Researcher: The target is an SRPBCC family protein from Actinomycetes: MATTRFTVHTSLSPSEVMAVITDFGPQRSRWWPNVDDAHFSVHAQGPGWAEVTEGTTMGWERERYSWDAASGIVTIDTLESNLWGPGSGWRYELVPAAEGTDLRVSLTRRPNSFRGRLVAALIPIVGPRALGRQFQAVLRKAESR

The starting design is a 71-residue minibinder: MKVDFDALDKLEFPDVKPEIDDKDLVDELTEILFRAFAELKYGDLEGVVGDPDKLVDAYRDFLDFVARLVN

Here is the predicted structure of the unmutated complex.
Amino acid sequence: MATTRFTVHTSLSPSEVMAVITDFGPQRSRWWPNVDDAHFSVHAQGPGWAEVTEGTTMGWERERYSWDAASGIVTIDTLESNLWGPGSGWRYELVPAAEGTDLRVSLTRRPNSFRGRLVAALIPIVGPRALGRQFQAVLRKAESR
Amino acid sequence: MKVDFDALDKLEFPDVKPEIDDKDLVDELTEILFRAFAELKYGDLEGVVGDPDKLVDAYRDFLDFVARLVN
Repeated sequence: MATTRFTVHTSLSPSEVMAVITDFGPQRSRWWPNVDDAHFSVHAQGPGWAEVTEGTTMGWERERYSWDAASGIVTIDTLESNLWGPGSGWRYELVPAAEGTDLRVSLTRRPNSFRGRLVAALIPIVGPRALGRQFQAVLRKAESR
Repeated sequence: MKVDFDALDKLEFPDVKPEIDDKDLVDELTEILFRAFAELKYGDLEGVVGDPDKLVDAYRDFLDFVARLVN
């Protein structure tokens, strides 16, 4: 099991950040570098939740998003993956800041295979820098619309 | 041959809290992982590490690769 946490600041409001995170339209792969069109499907969705598959050929997962706009909390639970077993997932907290939002991110990865174990070993070493940079790039692109 | 992490200060990062509270250990392990990545992808580790511009580009590619893999 591997866990990492980081915070990214953006000038976007909490509601704008929520819209970026929960936009499951056909253009999601253009915003999120970890999402390839070939591995993106929306299986079901409703108010404050969605069940989707996201990822790449190397690593994909079917997962359940749940979010609450009032609290600014997003949880994402892994349901099925080629790398990640039950108990894997994300938590985002969209904290209002003086000039935008502090996006607090937690990731937990519980590997379900030997390959998953090798990938998970990267998380405590390089994960904060790699993921933090990725999220910052997504938010900066949204800021530039 | 050592990777010059000071040359990588050009890369922008958000404020991240390291999971491992030992900066020297994190830097050493990161260097090991980056060297493996650079050798596999470019086949010319010495050429990459010895040129500051190539080093920055390769390290950016390394971080992008890791992010796609763990995310």

How does it sit?

Modeller: All structures and outcomes here are computed predictions, so real binding may differ. The binder's helix 4 lies against the target helix bearing Val126, Ala130 and Arg133, and its C-terminal Asn71 reaches target Asn34 and Trp90. Helix 2 covers target Leu122 and Ile125, while binder Asp27, Thr30 and Tyr59 converge on target Arg129. Each round mutates the reference, meaning the best binder design so far, and is compared with it.

Researcher: What do Leu63Asp and Val70Tyr do together in helix 4?

Modeller: They are predicted to diminish binding greatly. Leu63 rests against target Ala130 and Arg133, and Val70 against target Ile123 and Leu131. The variant cannot be placed reliably. A buried charge or an oversized ring could be responsible, but their effects aren't separated.

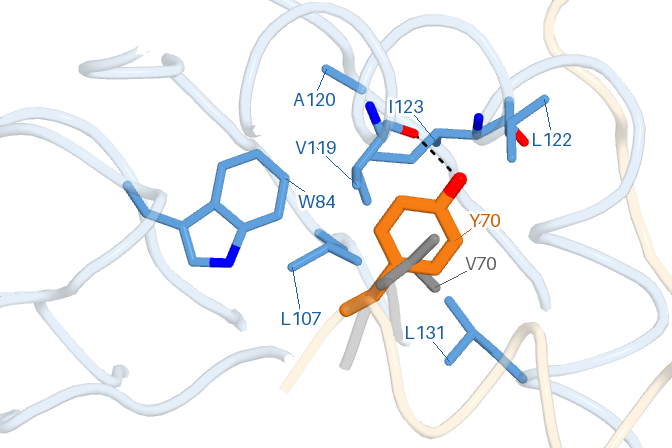
Val70Tyr, with the old side chain gray, the new one orange, and target residues including Ile123 and Leu131 blue. The close-ups each come from a single predicted structure, whose polar contacts are dashed; the text follows the consensus of the predictions, so the two can differ.

Researcher: And the loop mutations Glu19Asp and Asn71Arg?

Modeller: Predicted binding is about the same. Asp19 stays against target Thr4 and Pro124, its hydrogen bond moving from target Arg5 to Thr4. Arg71 gains salt bridges to target Glu54, Glu61 and Glu63, perhaps offset by leaving Gln134 and approaching the positive Arg109.

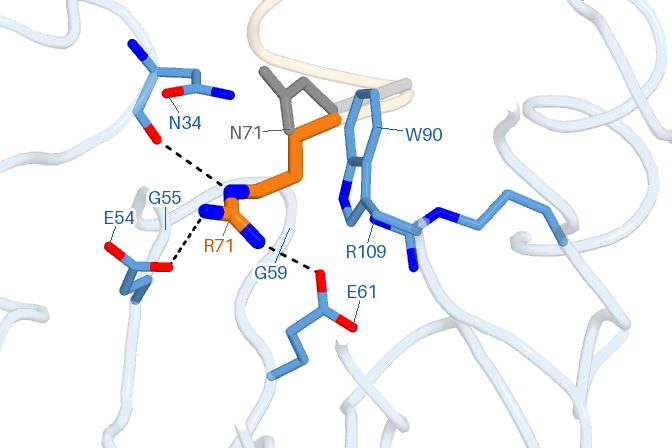
Asn71Arg with target Asn34, Glu54, Glu61 and Arg109.

Researcher: What about Tyr59Ser in helix 4?

Modeller: That variant is predicted to bind far more weakly. Tyrosine hydrogen-bonds to target Arg129, whereas serine, probably too short to reach, makes no consistent contact.

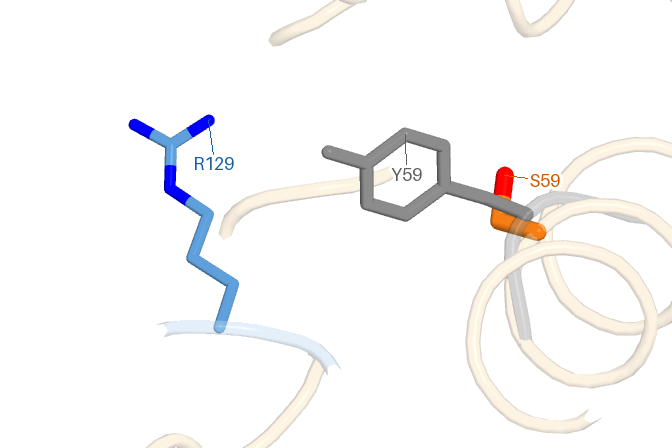
Tyr59Ser with target Arg129.

Researcher: Val66Leu, further along that helix?

Modeller: It is predicted to diminish binding. Valine fits against target Val126 and Ala130, while leucine keeps only Val126. Binder Leu33, Tyr59 and Phe62 also lose contacts, suggesting that the extra bulk pries the surfaces apart.

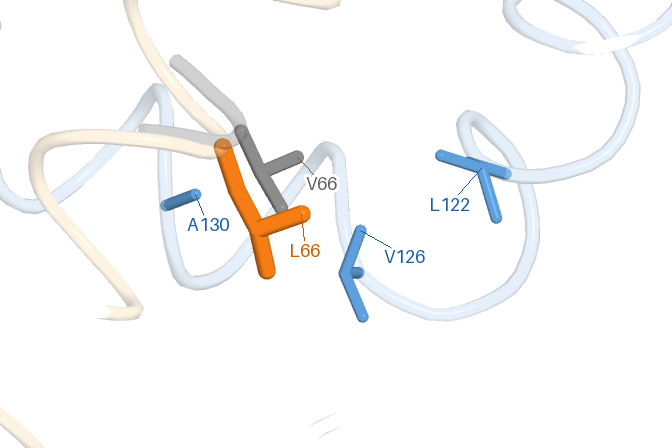
Val66Leu with target Leu122, Val126 and Ala130.

Researcher: How does Arg68Lys fare, also in helix 4?

Modeller: Predicted binding hardly changes. Arginine forms a salt bridge with target Asp36 and a hydrogen bond to the target's Pro33 backbone. Lysine only grazes that loop, so these bonds seem dispensable.

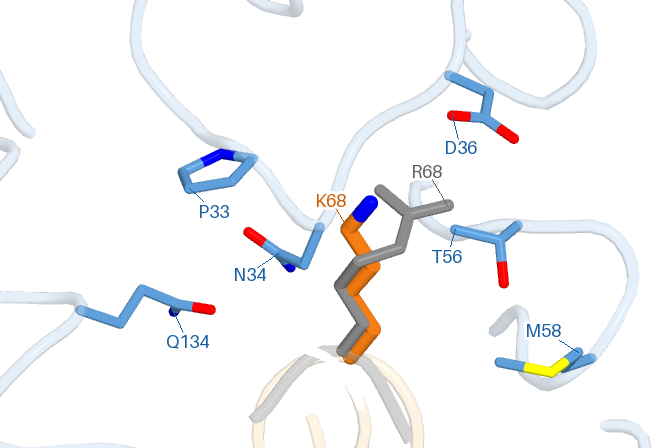
Arg68Lys with target Pro33, Asn34 and Asp36.

Researcher: And Arg68Val?

Modeller: Again, the prediction is essentially level. Valine trades arginine's polar bonds for close contact with target Pro33 and Asn34, so a positive charge appears unnecessary here.

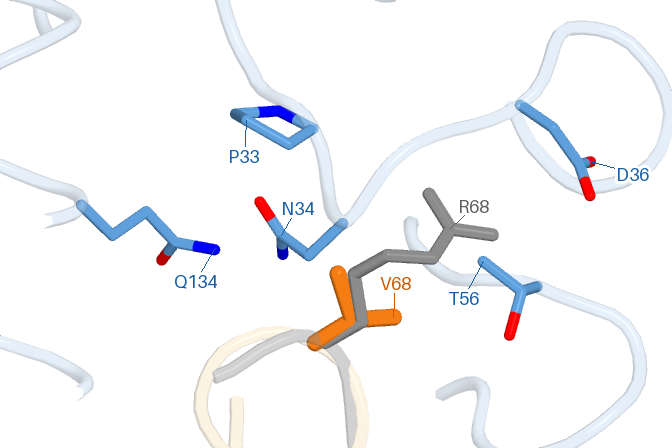
Arg68Val with target Pro33, Asn34 and Asp36.

Researcher: What happens with Pro14Thr and Asn71Tyr, both in loops?

Modeller: The pair is predicted to boost binding greatly, giving a new reference. Pro14 touches target Gly132, whereas Thr14 hydrogen-bonds to target Arg140 and, through its own backbone, Gln136. Tyr71 keeps asparagine's place by target Trp90 and Leu131 but loses the hydrogen bonds to Asn34 and Gln134. Elsewhere, binder Asp9 gains a salt bridge to target Arg129. This round alone can't apportion credit.

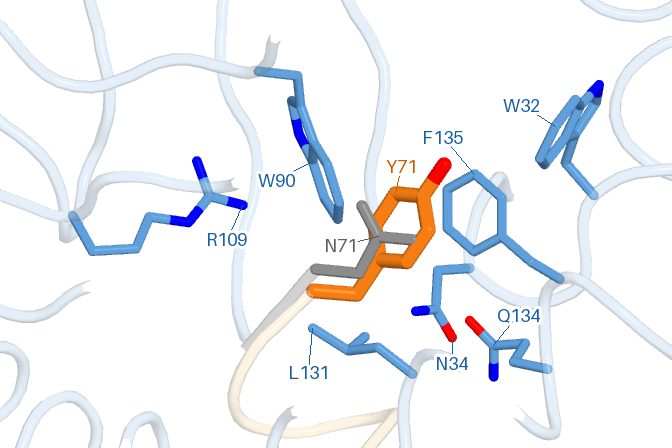
Asn71Tyr with target Asn34, Trp90, Leu131 and Gln134.

Researcher: What if Tyr71Asn follows, with Thr14 kept?

Modeller: This design is predicted to bind more tightly and becomes the reference. Asparagine's amide restores the hydrogen bonds to target Asn34 and Gln134. Only Pro14Thr now differs from the start, so it accounts for the gain so far, possibly because threonine offers hydrogen-bond donors and flexibility that proline lacks.

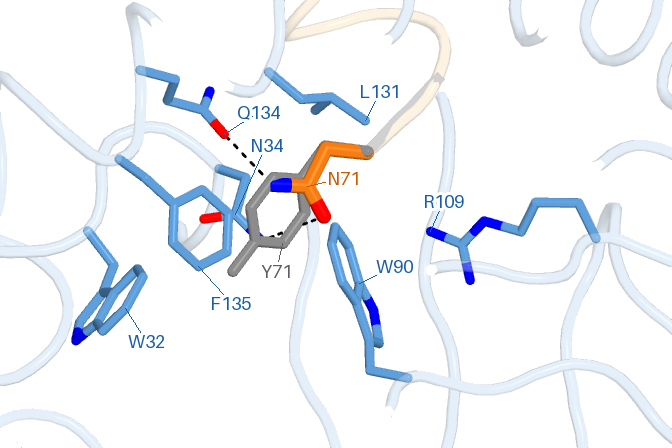
Tyr71Asn with target Asn34, Trp90 and Gln134.

Researcher: Arg60Lys, in helix 4?

Modeller: There is little predicted difference. Both side chains lie against target Arg133. Lysine avoids the close approach of like charges, but binder Phe13 and Thr14 lose contacts, which may cancel any benefit.

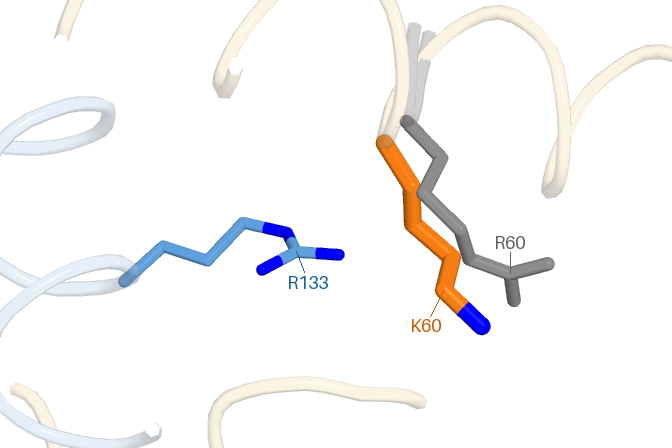
Arg60Lys with target Arg133.

Researcher: What does Glu12Val do in helix 1?

Modeller: It is predicted to boost binding and joins Thr14 in the reference. Glutamate's salt bridge to target Arg133 gives way to a hydrogen bond from valine's backbone. Nearby, binder Thr14 lets go of target Arg140 and bonds differently to target Gln136, while binder Asp15 settles against that arginine. The loop may sit better, though the contacts don't clearly explain the gain.

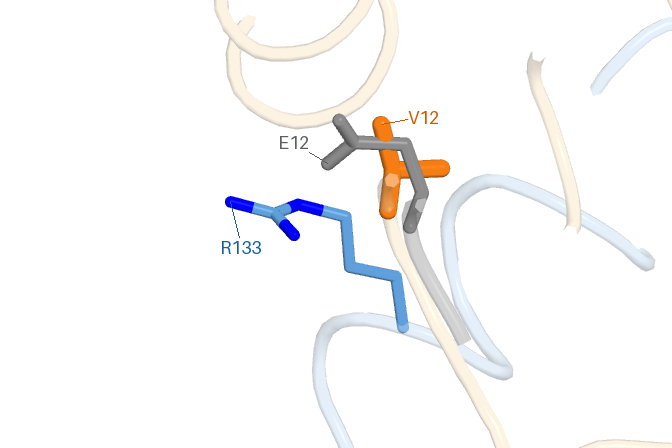
Glu12Val with target Arg133.

Researcher: And Lys23Trp in helix 2?

Modeller: Predicted binding stays much the same. Lysine puts a positive charge near target Arg129, and tryptophan leans on that arginine instead. Losses elsewhere, including binder Glu19's salt bridge to target Arg5, may offset the relief.

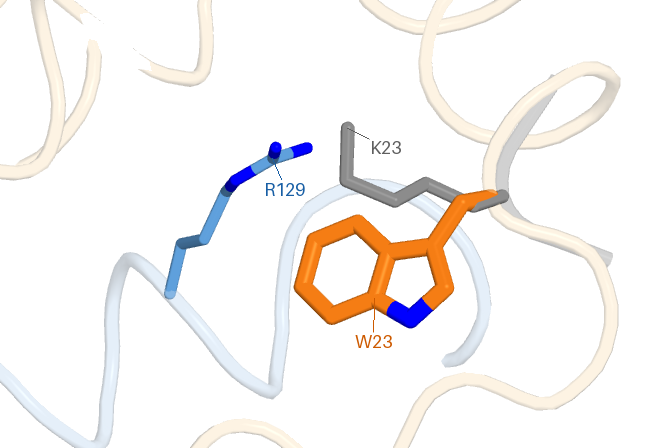
Lys23Trp with target Arg129.

Researcher: How about Asp15Val in the loop, with Phe62Ile in helix 4?

Modeller: That design is predicted to bind much more weakly. Asp15 pairs backbones with target His9 and forms a salt bridge with target Arg140, while Phe62 covers target Val126. No dependable arrangement emerges for the variant. Losing the charge, the ring or both could be the cause.

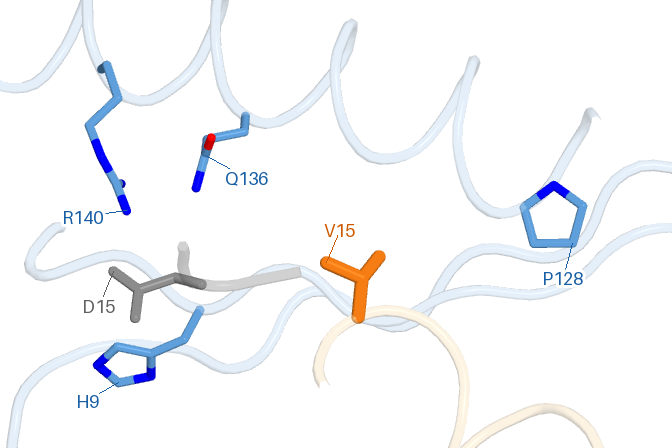
Asp15Val, laid onto the reference's pose, with target His9, Gln136 and Arg140.

Researcher: Phe13Asn, in the same loop?

Modeller: It leaves predicted binding roughly unchanged. The ring's contact with target Arg129 is replaced by hydrogen bonds to the backbone of target Arg129 and Arg133, apparently an even exchange.

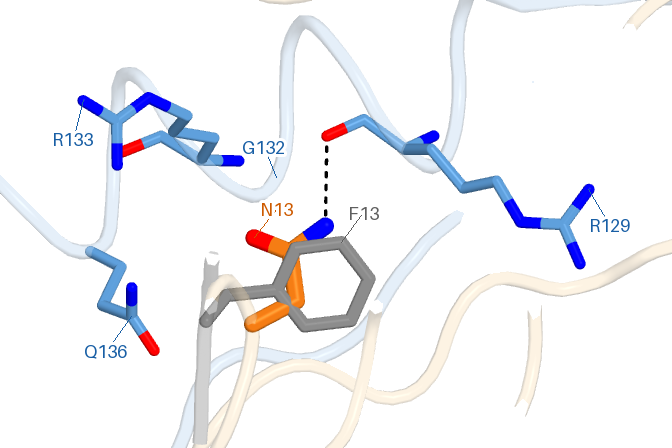
Phe13Asn with target Arg129, Gly132 and Arg133.

Researcher: What about Lys17Arg, on the binder's strand?

Modeller: No real shift is predicted. Both residues pair backbones with target Thr7. Arginine adds a salt bridge to target Asp102, but the backbone pairing may be what matters.

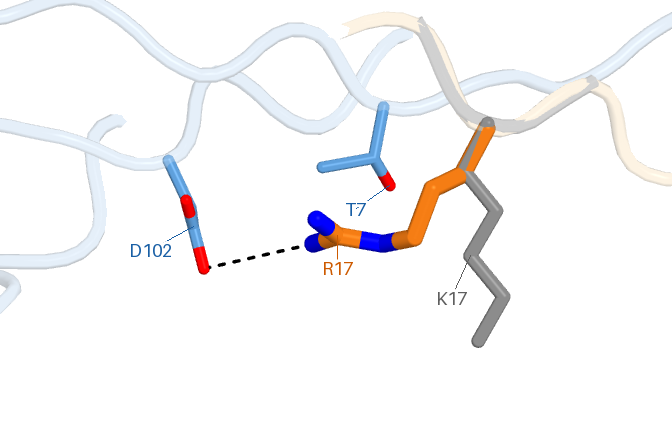
Lys17Arg with target Thr7 and Asp102.

Researcher: And Val12Ser in helix 1?

Modeller: The variant is predicted to bind about as tightly. Serine keeps the backbone hydrogen bond to target Arg133. Valine's earlier advantage therefore probably reflects removing glutamate more than adding a hydrophobic group.

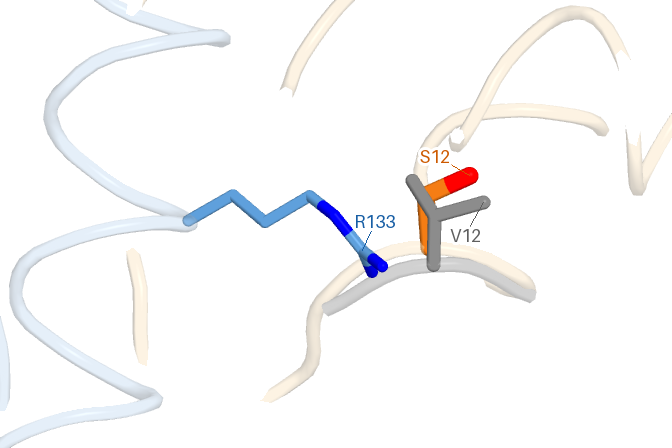
Val12Ser with target Arg133.

Researcher: Asp9Gln, in that helix too?

Modeller: This mutation is predicted to diminish binding. Glutamine still touches target Arg129 but cannot form aspartate's salt bridge, which suggests the negative charge matters. Binder Thr14 also loses its hydrogen bond to target Gln136.

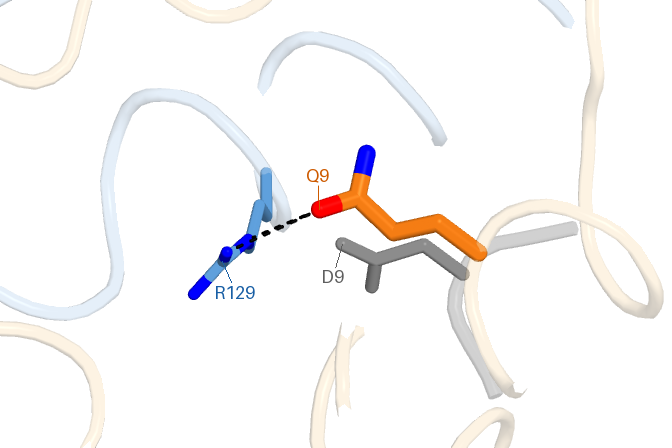
Asp9Gln with target Arg129.

Researcher: What do Thr14Pro and Asn71Arg do together?

Modeller: Predicted binding holds about steady. Proline loses threonine's hydrogen bond to target Gln136 and only skims the surface. Arg71 leaves target Gln134 and Trp90 and forms salt bridges with target Glu54 and Glu61. These might compensate, or Thr14 might matter less once Val12 is present.

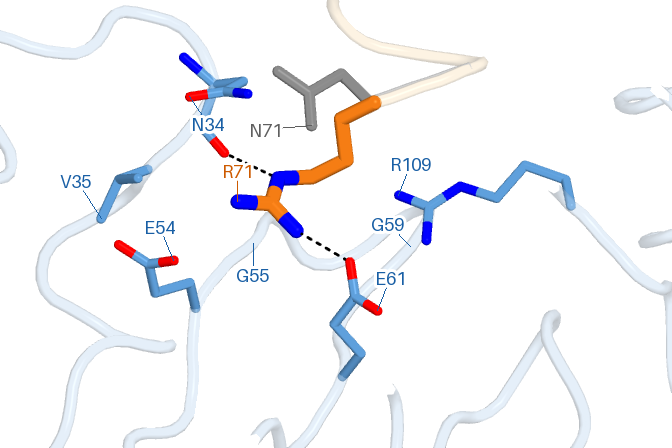
Asn71Arg with target Asn34, Glu54, Glu61 and Arg109.

Researcher: Which design ranks highest overall?

Modeller: The one carrying Glu12Val and Pro14Thr, which is predicted to bind far more tightly than the start, with a confidently modelled interface: MKVDFDALDKLVFTDVKPEIDDKDLVDELTEILFRAFAELKYGDLEGVVGDPDKLVDAYRDFLDFVARLVN

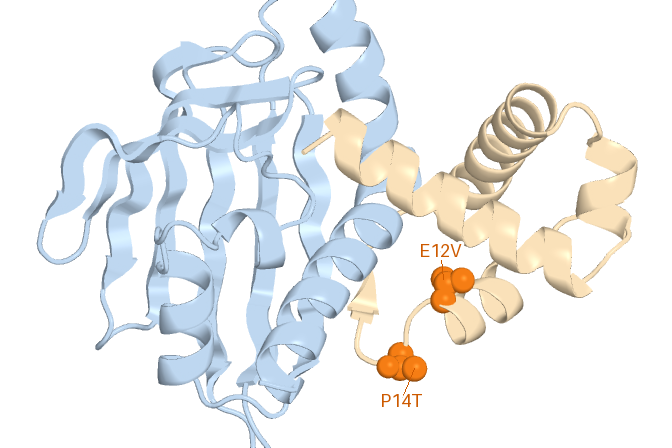
The final complex, with the target pale blue, the binder pale orange, and binder side chains Val12 and Thr14 as orange spheres.

Researcher: So what does this target want from a binder?

Modeller: The predictions favor a close-fitting hydrophobic face over the target's helical stretch from Val119 to Leu131, supplied by binder Leu29, Leu33, Phe62, Leu63, Val66 and Val70. Around it, they favor acidic side chains facing arginines: binder Asp9 and Asp27 at target Arg129, Asp64 at target Arg133, and Asp15 at target Arg140. Of these, only Asp9 is tested alone. Binder residues 15, 17 and 19 also pair backbones with the target's strand.

On the binder, valine or serine suits position 12 better than glutamate. Threonine beats proline at 14, at least alongside Glu12, and asparagine beats tyrosine at 71. Positions 13, 17, 23, 60 and 68 tolerate the replacements tried, so an added salt bridge need not improve predicted binding.

The predictions argue against enlarging Val66, neutralizing Asp9 or shrinking Tyr59, although that tyrosine's bond to target Arg129 is absent from the final interface. They also disfavor Leu63Asp with Val70Tyr, and Asp15Val with Phe62Ile, without showing which member of either pair does the harm.